A glycine in a surface loop marks this site: with no side chain in the way, its backbone lies open to a partner, between a strand bearing isoleucine and arginine and helices bearing lysine and glutamine. The target is a bacterial NifU N-terminal domain-containing protein of the NIF system for FeS cluster assembly, and the binder is a nanobody. Every structure and outcome here is computed, and none comes from an experiment.

Target: MTVDDLGLYQELLLDHYKNPRHYGALDNPTFISEEYNPSCGDKIELYAIISDSIIRKIGFVSEGCIISKSVASILAEKAVGTSVAQALSWDKNTILSWLNNINLGPTRLRCALMALEALQAGLKKC

Starting nanobody: EVQLVESGGGLVQAGGSLRLSCVASGITLKNNQVAWYRQPPGNERDWVATIDGDEIHYADSVKGRFTVSRDNAKNTLYLQMNSLEPEDTATYYCWDKDNDIWGQGTLVTVSS

Here is the predicted structure of the unmutated complex.
Amino acid sequence: MTVDDLGLYQELLLDHYKNPRHYGALDNPTFISEEYNPSCGDKIELYAIISDSIIRKIGFVSEGCIISKSVASILAEKAVGTSVAQALSWDKNTILSWLNNINLGPTRLRCALMALEALQAGLKKC
Amino acid sequence: EVQLVESGGGLVQAGGSLRLSCVASGITLKNNQVAWYRQPPGNERDWVATIDGDEIHYADSVKGRFTVSRDNAKNTLYLQMNSLEPEDTATYYCWDKDNDIWGQGTLVTVSS
């Protein structure tokens, strides 16, 4: 990864950290889902409104590192208007592709996956 | 090179109509989940509509006024916007959700 590539993704992550999209709880959600990383104390609480097999709204509240909050924001932006089937097909490689496949160590990768795990756990209960 | 290019935006009076186009190159839209979003001035992007196979879903704010269609032979997504209101003023984007590709956007301004 070049210095320019790293700088670009630092700006993306910082923007989503400072200006998280869809941050906050939702009234009357279809589900609320929580994920907690005991290794670092990071947590996320994700709210969703689902109808006609489409994710209509997302909300989230998080405490933790820049990675977990920033990726939660990126996921929230991409998830709204996405079908349930599509969102359930997302995996680790999907998350990493959104981040231009930057190399994350195991701890940061766990943080990067928290929002997806919260979303998919909730979608599976629907 | 993979690209989505929106066109058809412009200035229109309230009650009027516009048809937006999103032409894809380097990717095929046919089997993909593709959507229209809009960003009002100074606000976050809002979801407008999604086409997924034969299924089309609309946000409540545009339902009944906007129609999405896709021409697979032209690799083009359309947004027909009728009964436009000043609140519809925004930059409109198409997004191929499978490939994570956004267009550059086309500005729609609805004047009272």

Numbering runs sequentially along each chain and follows no antibody scheme. The glycine is the target's G81. All changes are in the binder, and each mutant is compared with the reference, the best design up to that point.

The first mutant is H57Y + D98E. H57, in CDR2, rests against the target's D52 and I54, while D98, in CDR3, hydrogen-bonds to the target's Q86. The pair is expected to hurt binding. No reliable pose emerges; both side chains grow, and either may outreach its place.

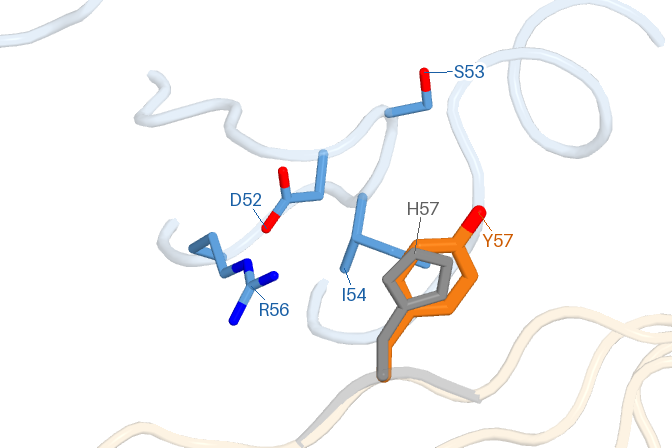
H57Y overlaid on the earlier pose near target D52, I54 and R56, with the old side chain gray, the new one orange and target residues blue. In every panel, a dashed line is a polar contact in that particular model; the text counts only contacts that most of the models share.

In Q33N + D52Y, the CDR1 glutamine hydrogen-bonds to the target's S83, including its backbone, and the binder's D52 only grazes that serine. These changes are expected to hurt, and the placement becomes uncertain. Asparagine may fall short of the serine, or tyrosine may crowd it.

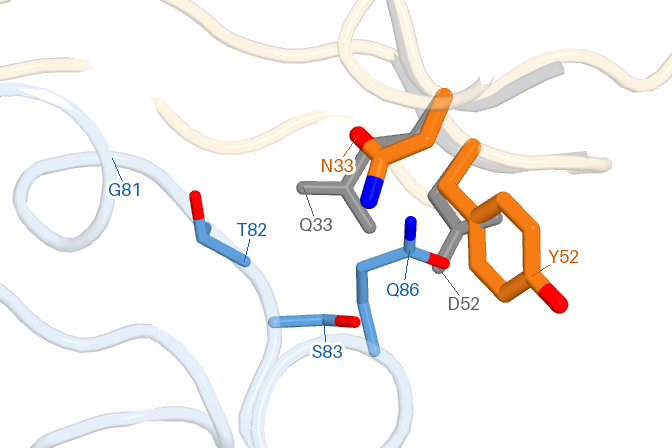
Q33N + D52Y overlaid on the earlier pose, beside target S83 and Q86.

T50S + A59F alters a CDR2 threonine that hydrogen-bonds to the backbone of target G81 and an alanine at the fringe of target R56. This mutant is expected to hurt. It has no dependable pose. Serine keeps the hydroxyl, so the lost methyl or the added ring may be responsible.

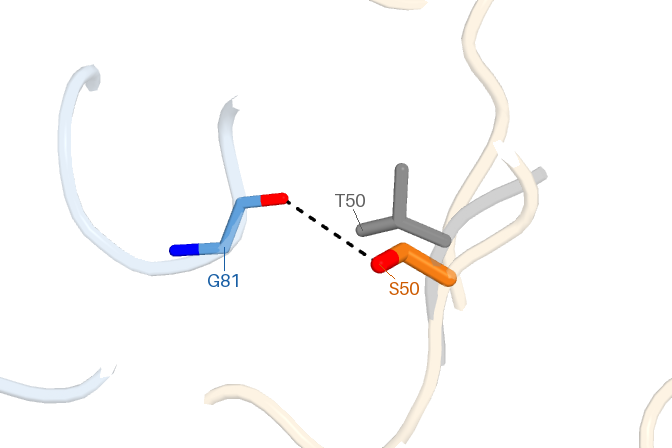
T50S beside target G81.

Y58L + D100L replaces a tyrosine whose backbone bonds to target R56 and an aspartate that forms a salt bridge with target K78. The expected effect is to hurt, and the model cannot settle on an arrangement. Leucine can still offer a backbone bond but no charge, which points tentatively to position 100.

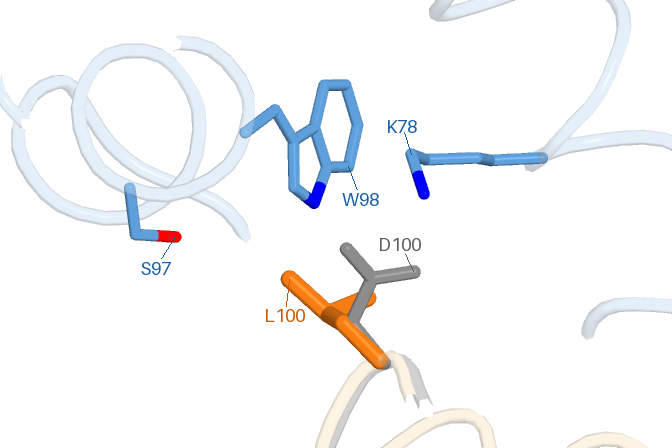
D100L overlaid on the earlier pose, near target K78 and W98.

H57Y + D100G revisits the histidine lying on target D52 and I54 and the aspartate paired with K78. Together they are expected to hurt. The complex is poorly defined, perhaps because glycine cannot answer the lysine's charge, though the tyrosine remains a suspect.

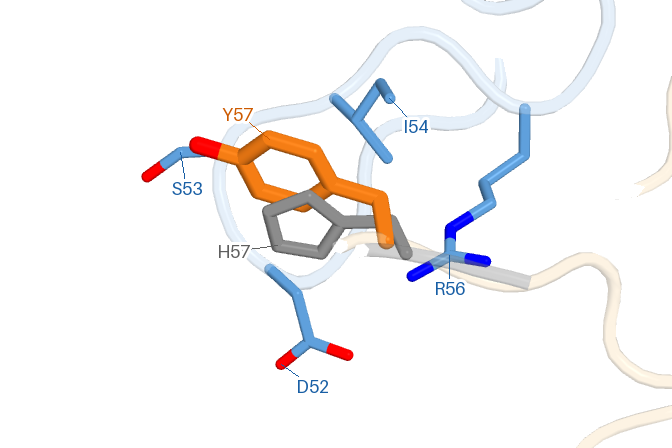
H57Y near target D52, I54 and R56.

T50Y + K97V changes the threonine bonded to G81 and a CDR3 lysine that lies on G81 and hydrogen-bonds to target T82 and the backbones of K78 and V80. The combination is expected to hurt, leaving no trustworthy pose. Valine has no amine to donate those bonds, and tyrosine may be too large beside the loop.

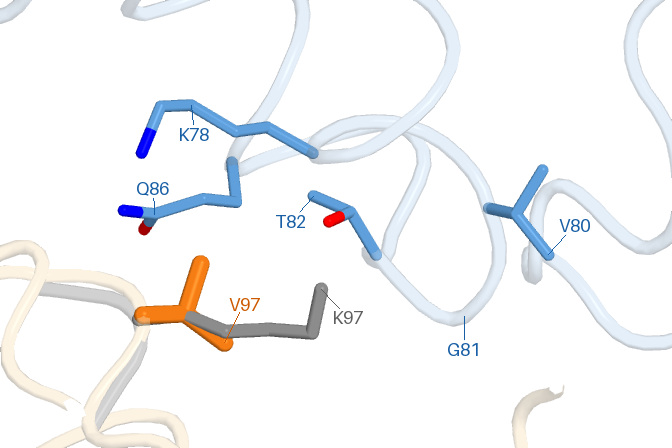
K97V overlaid on the earlier pose, facing target K78, V80, G81 and T82.

Q33D + D52S returns to the glutamine bonded to target S83 and the aspartate that skims it. This pair is expected to help, and it becomes the reference. D33 now leans on target Q86, S52 makes no lasting contact, and K97 loses its bond to the K78 backbone. The contacts do not explain the gain, and neither change can claim it alone.

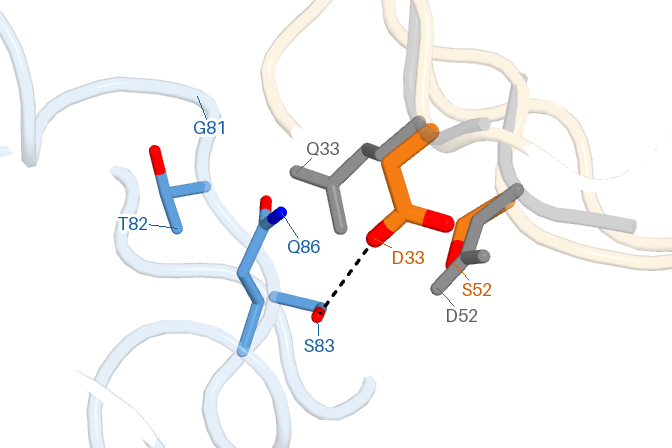
Q33D + D52S beside target S83 and Q86.

D33Q + D100S restores glutamine where aspartate touches Q86 and replaces the salt-bridge partner of K78. It is expected to hurt badly. No clear pose survives. Leucine, glycine and serine at position 100 have all accompanied setbacks, suggesting that the charge matters, although each came with a second change.

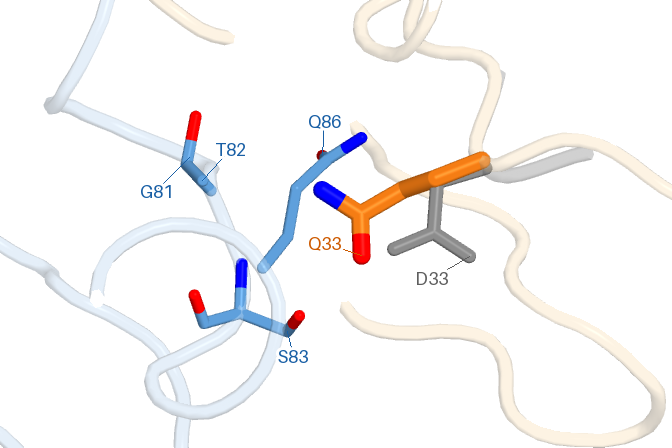
D33Q overlaid on the earlier pose, near target S83 and Q86.

W95D + D98P takes two CDR3 residues, the tryptophan lying against target K78 and the aspartate hydrogen-bonded to Q86. The changes are expected to help greatly, and both join Q33D + D52S in the new reference. P98 packs against Q86, while D95 holds no steady contact. K97 regains its bond to the K78 backbone, and the binder's E44 loses one to the backbone of target H22. Proline may stiffen CDR3 and steady K97, but removing the tryptophan could also contribute.

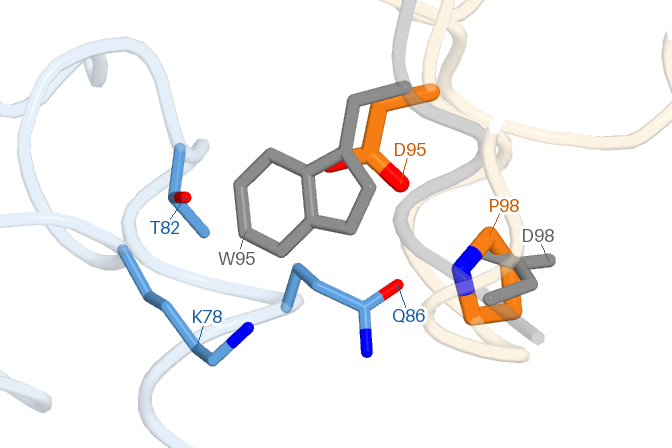
W95D + D98P with target K78, T82 and Q86.

D54S + P98D changes a CDR2 aspartate with no regular target contact and the proline resting on Q86. The mutant is expected to hurt considerably. Its placement is unresolved, and the proline, being the residue at the interface, is the likelier loss.

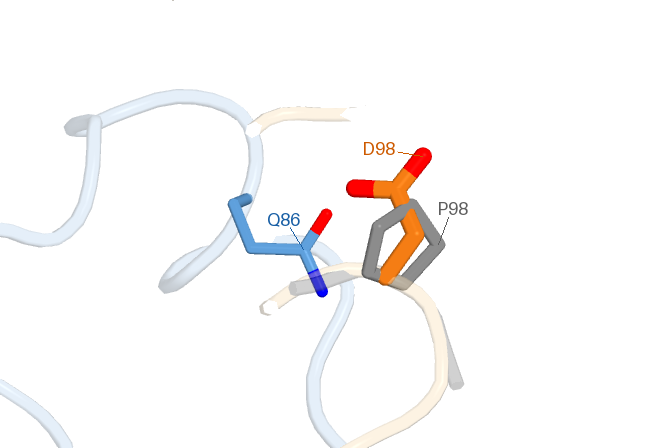
P98D beside target Q86.

In D33F + S52W, the aspartate, which in this reference hydrogen-bonds to target S83, and the serine brushing that same residue both become aromatic. This is expected to hurt a great deal, and no convincing complex forms in the model. Phenylalanine cannot keep the bond, and two large rings may overfill this polar edge.

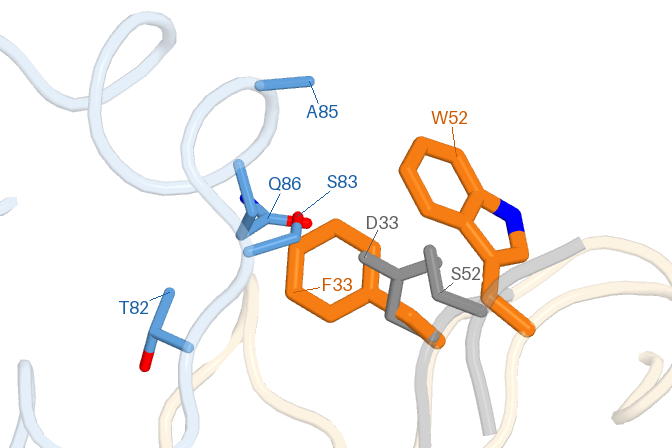
D33F + S52W overlaid on the earlier pose, near target S83, A85 and Q86.

S52I + Y58F alters the serine at the margin of S83 and the tyrosine whose backbone bonds to target R56. Binding is expected to stay about the same, so the reference stands. I52 picks up contact with target I54, to no evident net benefit. F58 keeps the bond to R56, as befits an interaction that needs no side-chain hydroxyl.

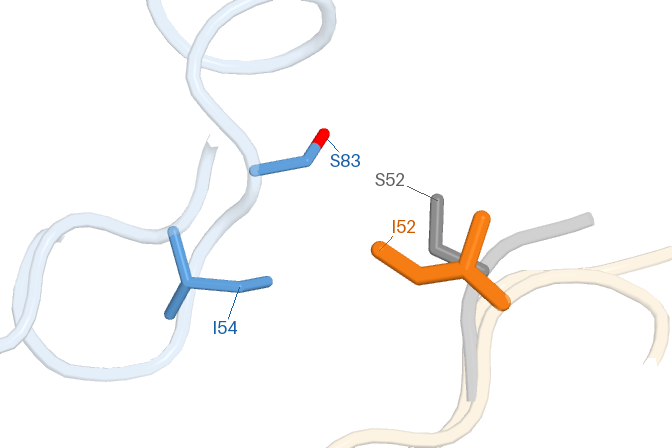
S52I with target I54 and S83.

I56K + P98D pairs a CDR2 isoleucine that makes no consistent target contact with the proline on Q86. These changes are expected to hurt severely. The pose is again indeterminate. Two different partners have now accompanied P98D with the same result, strengthening the inference that proline matters in this reference.

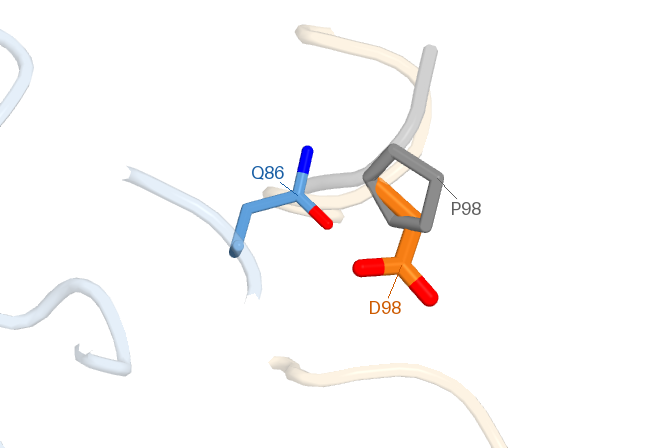
P98D next to target Q86.

H57F + K97F replaces the histidine on target D52 and I54 and the lysine that now bonds to T82 and the K78 backbone while lying along T82 and Q86. The pair is expected to hurt sharply, with no credible docking. Neither ring can donate a hydrogen bond, a probable handicap at position 97 especially.

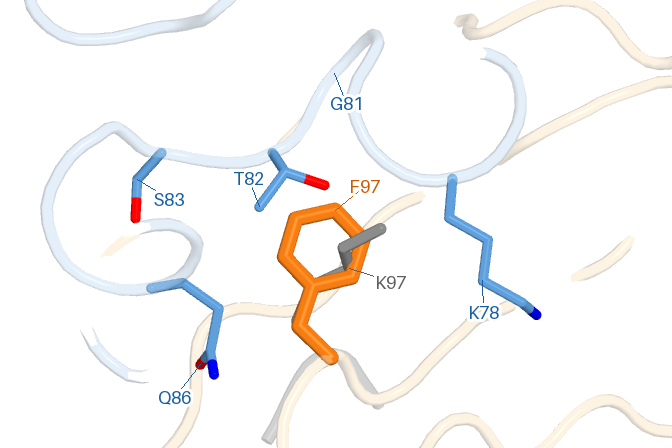
K97F overlaid on the earlier pose, among target K78, G81, T82 and Q86.

D33N + K97N puts amides in place of the aspartate bonded to S83 and the lysine bonded to K78 and T82. It is expected to hurt heavily, and the binder's position is left in doubt. Polarity alone seems insufficient: like valine and phenylalanine, asparagine lacks lysine's long, flexible, charged arm. The neutralized aspartate may share the blame.

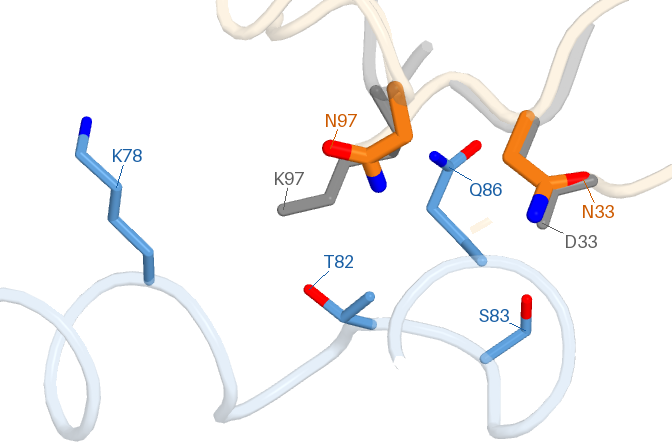
D33N + K97N overlaid on the earlier pose, with target K78, T82, S83 and Q86.

T50R + P98T changes the threonine that touches target I54 and bonds to the G81 backbone, along with the proline on Q86. The result is expected to hurt markedly. No stable placement is predicted. Serine, tyrosine and arginine all depart from threonine's compact branched shape, which may matter at position 50, but losing proline could be explanation enough.

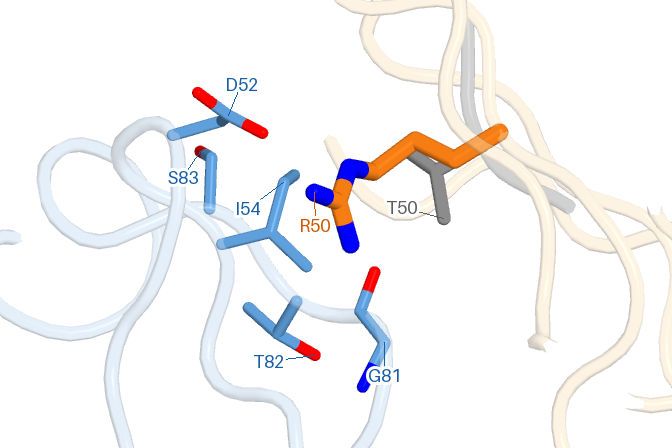
T50R near target I54, G81 and T82.

The best design overall carries Q33D + D52S + W95D + D98P. It is predicted to bind far better than the start, with a confidently modelled interface.

Final nanobody: EVQLVESGGGLVQAGGSLRLSCVASGITLKNNDVAWYRQPPGNERDWVATISGDEIHYADSVKGRFTVSRDNAKNTLYLQMNSLEPEDTATYYCDDKPNDIWGQGTLVTVSS

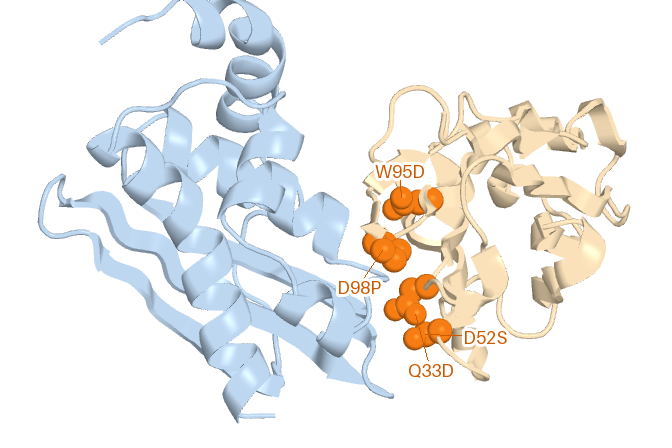
The final complex, with the target pale blue, the binder pale orange and side chains that differ from the start as orange spheres.

The predictions favor a binder that satisfies the exposed backbone around target G81: Y37 bonds to V80, T50 to G81, and K97 to K78, with a further bond to T82. Position 50 appears to want a small, branched hydroxyl side chain and position 97 a long cationic donor. The framework's W47, never varied, covers target I54, R56, V80 and G81, and H57 lies alongside on target D52 and I54.

Around this center, the predictions favor aspartate at 100 for target K78, proline at 98 against Q86, and aspartate at 33 for S83. Position 58 works through its backbone and appears to accept either tyrosine or phenylalanine, while 52 tolerates serine or isoleucine. They disfavor large rings at 33, 50, 52 and 97, replacing H57 with a bigger aromatic, and giving up the proline or the charges at 97 and 100. Because every mutant combines two changes, each of these preferences remains an inference.